User: The target is phosphoglycolate phosphatase from Eggerthellaceae.

Target sequence: MERSNLKGFVFDLDGTLLDTLPDLVVLTNETLSRHGYPTHSTEAICGFVGKGAAMLIRRALPAECSDAEVDAVVATWRELFPSLGHANTKPYEGVPELLRELKGRGCRLAVLSNKFDAGTREVIAAHFPGVFDEVHGECTDYPRKPDPTGLEKTIVQLGCDPSEVGYVGDSGTDMEVAVRAHAAPLGVSWGYQSRATLIEGGARVIVDHPRDLLVWAQN

Starting minibinder: HDEDEFNEVEFEVDDDEDLDEALERLAEKVREFYKKHKENGGDDDEPVRLKIRFPRTKGYGSVIFVGKLSDVEEFIEQAQEYVRRYRRLFR

This is the structural model for those sequences.
């Protein structure tokens, strides 16, 4: 059930705030090439993202690769991330304006992503300095979505009750984590997954433009 | 990647339309769809999508609500509240 007059908004990063897919394709394919593995199309890599770097790499590698081989490729991928991982990344149209308006209304803002924590902090600091009250990527204390632990902790850090918070995301996993944490699942159509996938994950509302989210924000 | 327009009720709200009239039209549109769905032997618990569009001279908004017709009046009330708030916010 959607809630109106929300005091807090927690956002996914990839496919929601920032169009990171082109840089992820370059980074992933460069990593694969350095290790002598076949590269993939943008479409294939788009299907692999959302569950963290280890899963992205495992899905990109031949099925017979050992855990040790996956780990080695993941290490290279993370090493290359500062130079290749977000060099050409841009916000989706309307996102900067939405964030400015939400802050102007006194809303508390956070990022919660399945991207590794250091990368998440780096990308957000580069593109949205001073905007978010909390920024969390995957780490031991913030396990991957749809485990609700990370979102539950983030909501507390924002000083909100779950009923006062919307989680904004472009994936079925984003909708699932919101449902499990008792926050409002706010699906967006401009990212990487279909409306059908969002509904499957628990979305009861899907918006087509960042500005449309303002309807639920406090005044 | 958007695949399915079936089981979707579309409703359009004009900026110049009287709000009370728009809300009543929305309710009538959803109730009419519910009656037709029941007459065709449809399942009250099957998900239905309500797409609301707000065409304007300078861009427009669009939202999809997902719900079940087993609780049609609650579904209508949620959609009407969204329309009311949208009209107030973006007039």
């Amino acid at each position: 059930m959607e809630r109106s007059n929300l005091k807090g908004f927690v956002f996914d990063l990839d496919g929601t705030l920032l169009d990171t897919l082109p840089d992820l394709v370059v980074l992933t394919n460069e990593t694969l090439s350095r290790h002598g593995y076949p590269t993939h199309s943008t479409e294939a890599i788009c299907g692999f993202v959302g569950k963290g770097a280890a899963m992205l790499i495992r899905r990109a590698l031949p099925a017979e690769c050992s855990d040790a081989e996956v780990d080695a490729v993941v290490a290279t991928w993370r090493e290359l991330f500062p130079s290749l991982g977000h060099a050409n990344t841009k916000p989706y149209e309307g996102v900067p304006e939405l964030l400015r308006e939400l802050k102007g209304r006194g809303c508390r803002l956070a990022v919660l992503s399945n991207k590794f924590d250091a990368g998440t902090r780096e990308v957000i600091a580069a593109h949205f300095p001073g905007v978010f009250d909390e920024v969390h990527g995957e780490c031991t204390d913030y396990p991957r979505k749809p485990d609700p632990t990370g979102l539950e902790k983030t909501i507390v850090q924002l000083g909100c009750d779950p009923s006062e918070v919307g989680y904004v995301g472009d994936s079925g996993t984003d909708m699932e984590v919101a449902v499990r944490a008792h926050a409002a699942p706010l699906g967006v159509s401009w990212g990487y997954q279909s409306r059908a996938t969002l509904i499957e994950g628990g979305a009861r509302v899907i918006v087509d433009h960042p500005r449309d989210l303002l309807v639920w924000a406090q005044n | 990647h958007d695949e399915d327009e079936f089981n979707e009720v579309e409703f359009e709200v004009d900026d110049d339309e009287d709000l009370d009239e728009a809300l009543e039209r929305l309710a009538e549109k959803v109730r009419e769809f519910y009656k037709k769905h029941k007459e065709n032997g449809g399942d009250d618990d099957e998900p239905v999508r309500l797409k609301i569009r707000f065409p304007r001279t300078k861009g427009y908004g669009s939202v999809i609500f997902v719900g079940k017709l087993s609780d049609v009046e609650e579904f209508i009330e949620q959609a009407q509240e969204y329309v009311r708030r949208y009209r107030r916010l973006f007039r």

Reply: All structures and binding outcomes here are predictions from computed models of the complex, not measurements.

User: What does Gly61→Arg/Phe65→Tyr do to the starting binder?

Reply: Both sit on binder strand 3, where Gly61 grazes target Asp212 and Phe65 rests against target Val205. The variant is a poorer predicted binder, so the starting design remains the current lead. Arg61 meets target His209 and forms a salt bridge with Asp212, but also approaches the positive target Arg211. Tyr65 still touches Val205, while binder Ser62 and Tyr82 lose their hydrogen bonds to Asp212. Repulsion and lost bonds may outweigh the gains, though either mutation could be responsible.

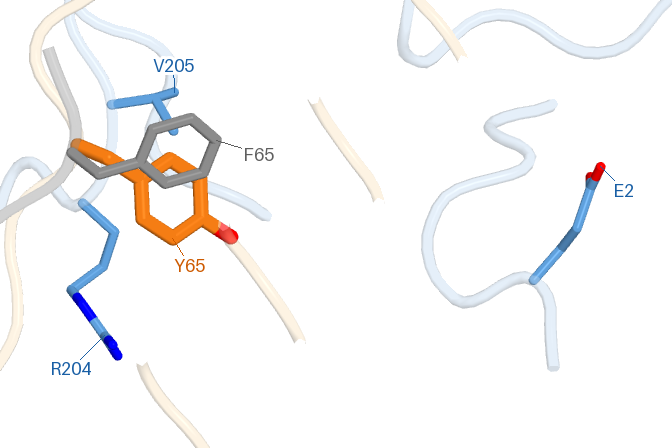
Phe65→Tyr, with the old side chain in gray, the new one in orange, and target Glu2, Arg204 and Val205 in blue. In every panel, a dashed line is a polar contact in that particular model; some don't hold up in repeat predictions, and the text doesn't count them.

User: What about Tyr82→Glu/Arg85→Ser on helix 3?

Reply: Tyr82 lies against target Val215 and Trp216 and hydrogen-bonds to the Asp212 backbone. Arg85 touches target Ser4 and Val215, bonding to the latter's backbone. This is a far poorer predicted binder, with no reliable placement on the target. The short, polar replacements probably cannot cover the same nonpolar surface.

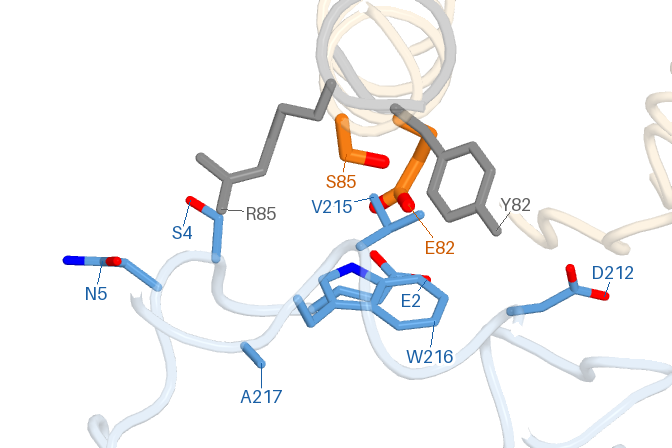
Tyr82→Glu/Arg85→Ser, overlaid on the earlier pose near target Ser4, Asp212, Val215 and Trp216.

User: And Tyr82→Asn alone?

Reply: This replaces the ring against target Val215 and Trp216 while keeping binder Arg85. The result is a much poorer predicted binder. No dependable pose emerges, which suggests that the tyrosine is an anchor, combining a broad nonpolar face with a hydroxyl that reaches the target backbone.

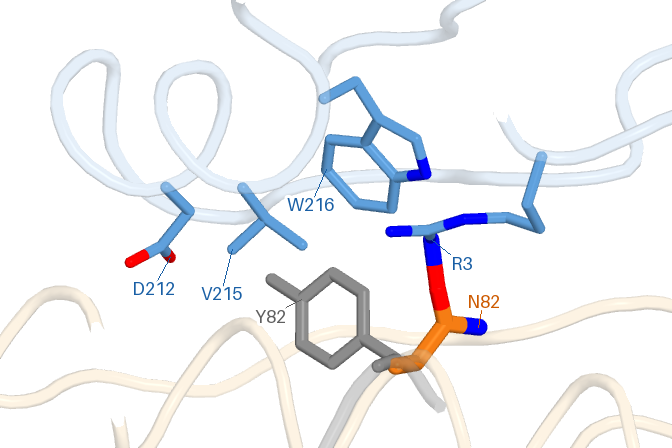
Tyr82→Asn beside target Asp212, Val215 and Trp216.

User: How does Val63→Ile fare?

Reply: Val63, on strand 3, lightly brushes target Val205, Ile206, Val207 and Trp216. Isoleucine makes a poorer predicted binder. It settles against Val205 and Val207, and binder Arg56 gains a salt bridge to target Asp212, but the backbone of binder Ser62 loses its bond to that aspartate. The extra bulk may nudge the strand out of position.

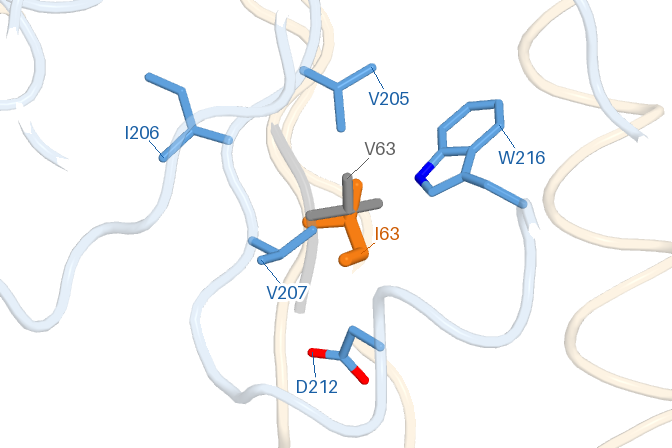
Val63→Ile among target Val205, Ile206, Val207 and Trp216.

User: What happens with Arg88→Asn?

Reply: Arg88 is on helix 3 and has no lasting contact with the target. Predicted binding is about the same, and the mutation is not kept. Asparagine makes no stable contact either, which probably explains the indifference.

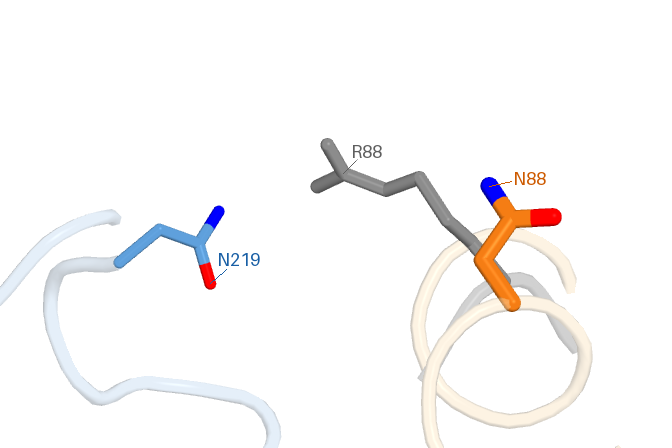
Arg88→Asn with target Asn219.

User: And Tyr82→Arg/Phe90→Trp?

Reply: Tyr82 covers target Val215 and Trp216, while Phe90, just past helix 3, leans on target Arg211 and Leu214. The pair gives a far poorer predicted binder that cannot be placed with confidence. Losing the tyrosine is a plausible cause, given its earlier replacements, so the tryptophan's own effect is unknown.

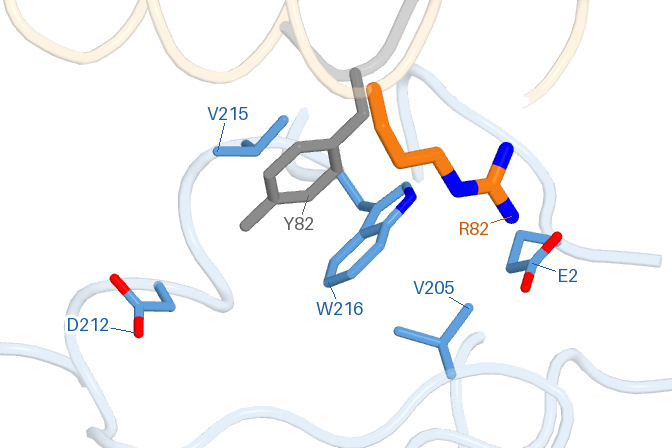
Tyr82→Arg, superimposed on the earlier pose beside target Asp212, Val215 and Trp216.

User: What comes of Ser62→Thr/Gln78→Met?

Reply: On strand 3, Ser62 hydrogen-bonds to target Asp208 and, through its backbone, to Asp212. On helix 3, Gln78 skims target Met1, Glu2 and Arg204. This variant is a better predicted binder and becomes the current lead. Thr62 pairs backbone to backbone with Asp208, and Met78 lies against Met1. Binder Arg56 gains salt bridges to both aspartates, and binder Val63 closes onto target Val207. Threonine's preference for strands may steady the pairing, and methionine offers nonpolar surface, but their contributions cannot be separated.

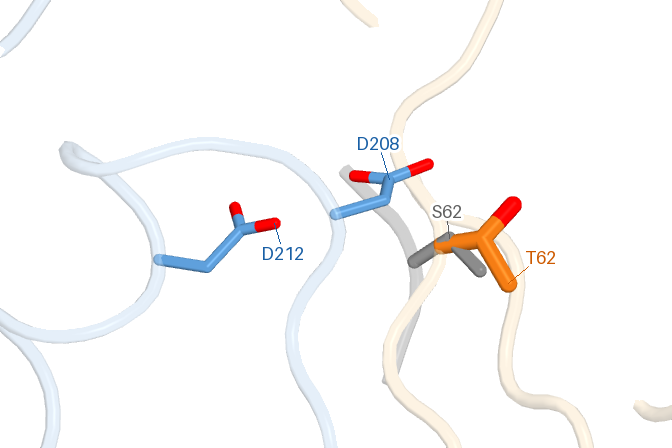
Ser62→Thr next to target Asp208 and Asp212.

User: From there, what does Val63→Phe/Arg85→Tyr do?

Reply: Val63 now contacts target Val207 and Asp212, and Arg85 still meets target Ser4 and Val215. The variant is a much poorer predicted binder, and its pose is uncertain. Phenylalanine may crowd the strand, or tyrosine may fail to replace arginine's bond to the target backbone.

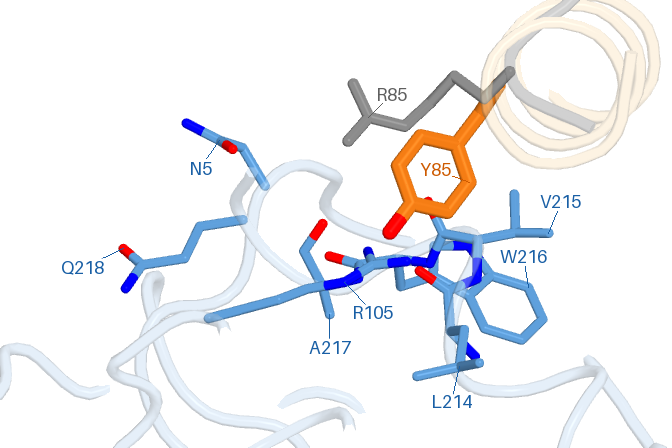
Arg85→Tyr, laid over the earlier pose near target Asn5, Val215 and Ala217.

User: How about Arg56→Asn?

Reply: This binder loop residue forms salt bridges with target Asp208 and Asp212, close to the like-charged Arg211. Asparagine yields a poorer predicted binder. It only grazes Arg211, and the bridges are gone. Attraction to the acidic pair seems worth more than relief from the nearby positive charge.

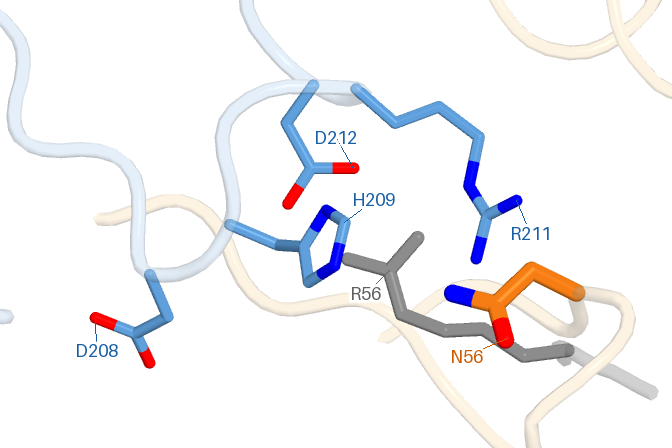
Arg56→Asn with target Asp208, Arg211 and Asp212.

User: What does Phe75→Gln change?

Reply: Phe75, on helix 3, makes no consistent contact with the target. The mutation produces a better predicted binder and joins the current lead. Gln75 only brushes target Arg204, but binder Asp71 gains a salt bridge to that arginine and binder Met78 now rests on it. Some contacts go, including the bridge from binder Arg56 to target Asp208. The benefit may be indirect, with the helix settling differently around Arg204.

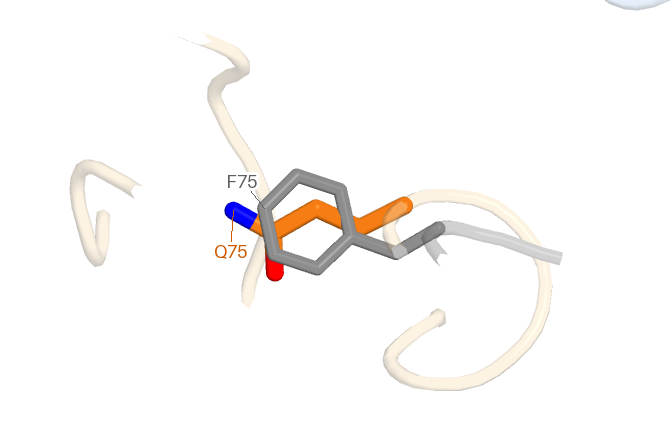
Phe75→Gln, with no target residue near enough to be drawn.

User: What does Val63→Ile do in this background?

Reply: Val63 sits against target Val207 and Asp212. Here isoleucine gives a far poorer predicted binder. It keeps only the Val207 contact, and binder Asp71 loses its bridge to target Arg204. Every variant with a larger residue here has fared worse, which suggests that space is tight.

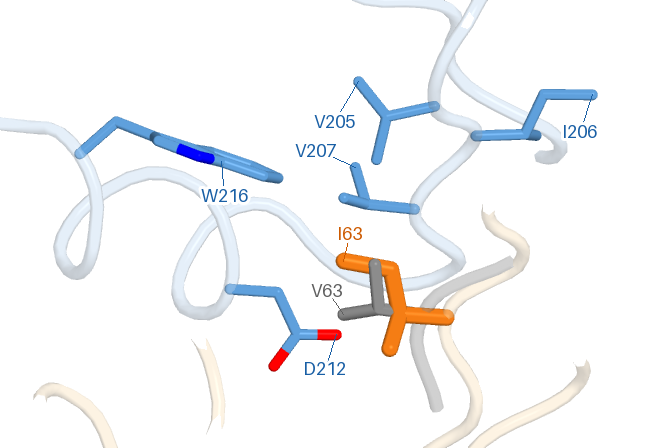
Val63→Ile alongside target Val205, Val207, Asp212 and Trp216.

User: And next door, Ile64→Val?

Reply: Ile64 pairs its backbone with target Ile206 and lays its side chain against target Arg195. With valine, the design is a poorer predicted binder. The backbone bond survives, but the Arg195 contact disappears, probably because valine is too short. Binder Pro47 also parts from target Ile199, and binder Asp71 from target Arg204.

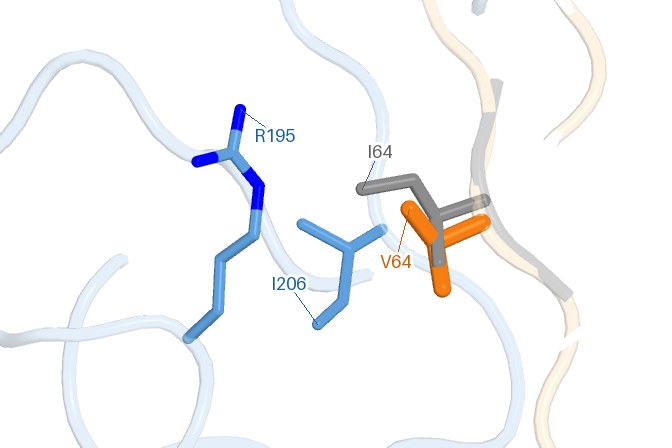
Ile64→Val beside target Arg195 and Ile206.

User: What about the combination Ile64→Val/Gln80→Leu?

Reply: Ile64 meets target Arg195 and Ile206, whereas Gln80, on helix 3, has no regular partner on the target. Together the mutations make a far poorer predicted binder. Val64 again misses Arg195, and binder Thr62 loses its backbone pairing with target Asp208, though it gains a different bond to that residue. Leu80 makes no persistent contact, so its part in the larger drop is unclear.

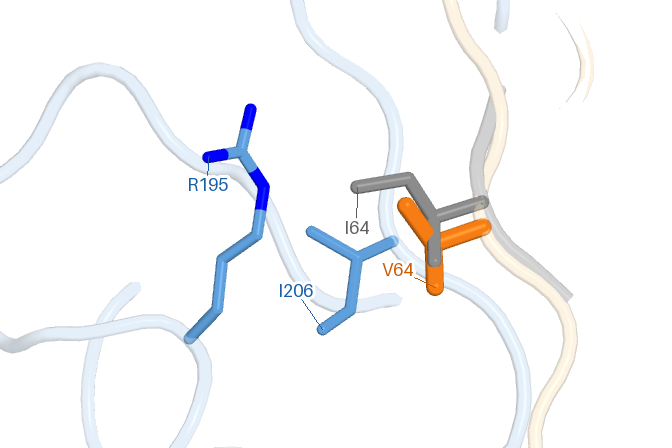
Ile64→Val in the double variant, with target Arg195 and Ile206.

User: How does Arg56→Gln/Val66→Trp turn out?

Reply: Arg56 bridges to target Asp212 near Arg211. Val66, on strand 3, nestles against target Ile199 and Arg204 and pairs with the Arg204 backbone. The outcome is a much poorer predicted binder with no trustworthy pose. Glutamine gives up the charge, and tryptophan may be too large for the strands to meet; either could contribute.

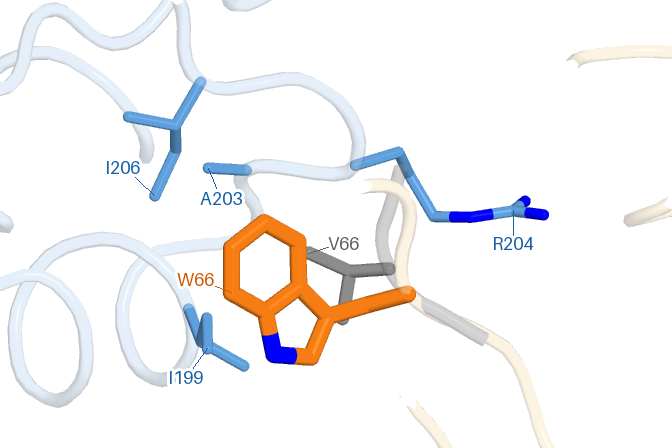
Val66→Trp, placed on the earlier pose among target Ile199, Ala203, Arg204 and Ile206.

User: What happens with Val9→Ala?

Reply: Val9 belongs to binder strand 1 and has no sustained target contact. The alanine variant is a poorer predicted binder. Ala9 has no such contact either, although binder Asp71 loses its bridge to target Arg204. Direct contacts do not explain this; the smaller side chain might loosen the binder's own fold.

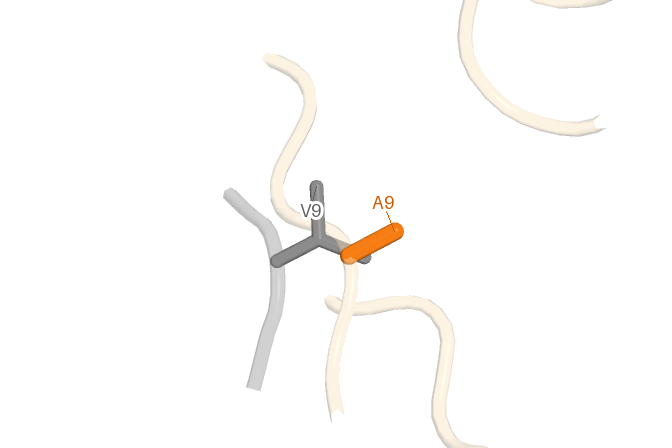
Val9→Ala, with no target residue within drawing range.

User: And Phe65→Trp?

Reply: In the current lead, Phe65 presses against target Val205 and Trp216. Tryptophan makes this a far poorer predicted binder. It leaves both partners and merely skims target Arg204. Binder Tyr82 loses its bond to target Asp212, while binder Phe6 meets target Ala196, suggesting that the larger ring shifts the whole binder.

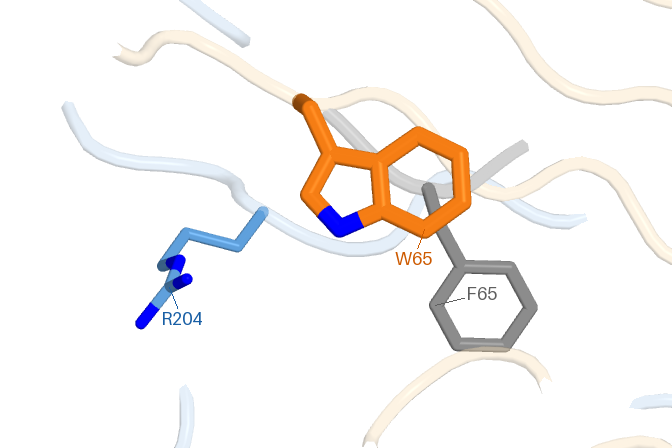
Phe65→Trp near target Arg204, with the old binder overlaid on the new pose.

User: Which design is best overall?

Reply: The one carrying Ser62→Thr/Phe75→Gln/Gln78→Met. It is a far better predicted binder than the start, and its interface is modeled with confidence.

Final sequence: HDEDEFNEVEFEVDDDEDLDEALERLAEKVREFYKKHKENGGDDDEPVRLKIRFPRTKGYGTVIFVGKLSDVEEQIEMAQEYVRRYRRLFR

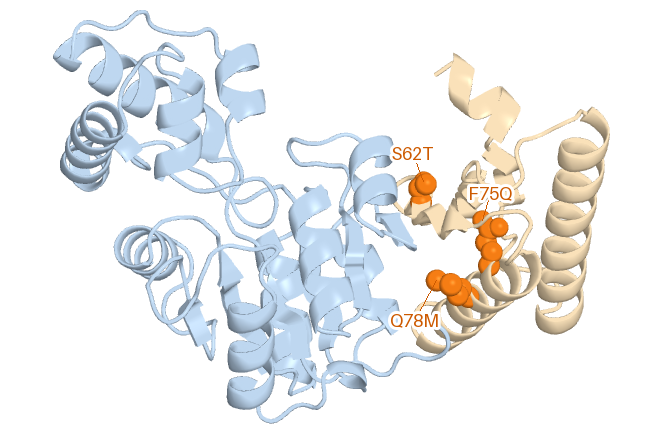
The final complex, with the target in pale blue, the binder in pale orange and the mutated side chains as orange spheres.

User: What does this target want from a binder?

Reply: The predictions favor a binder strand whose positions 62, 64 and 66 pair with the backbone of target Asp208, Ile206 and Arg204. Its nonpolar side chains appear to need a close fit: valine at 63 against target Val207, isoleucine at 64 reaching target Arg195, phenylalanine at 65 on target Val205 and Trp216, and probably a compact residue at 66 by target Ile199. On the binder's helix, they favor tyrosine at 82 over target Val215 and Trp216, supported by binder Arg85 and Leu89.

Around this core, they favor complementary charges, with binder Arg56 facing target Asp212, and binder Asp71 and Glu74 facing target Arg204. Glutamine is preferred to phenylalanine at binder position 75, and Thr62 and Met78 are favored as a pair. In the binder, the predictions argue against replacing Tyr82, enlarging positions 63 or 65, shortening Ile64 or Val9, and removing the charge at 56.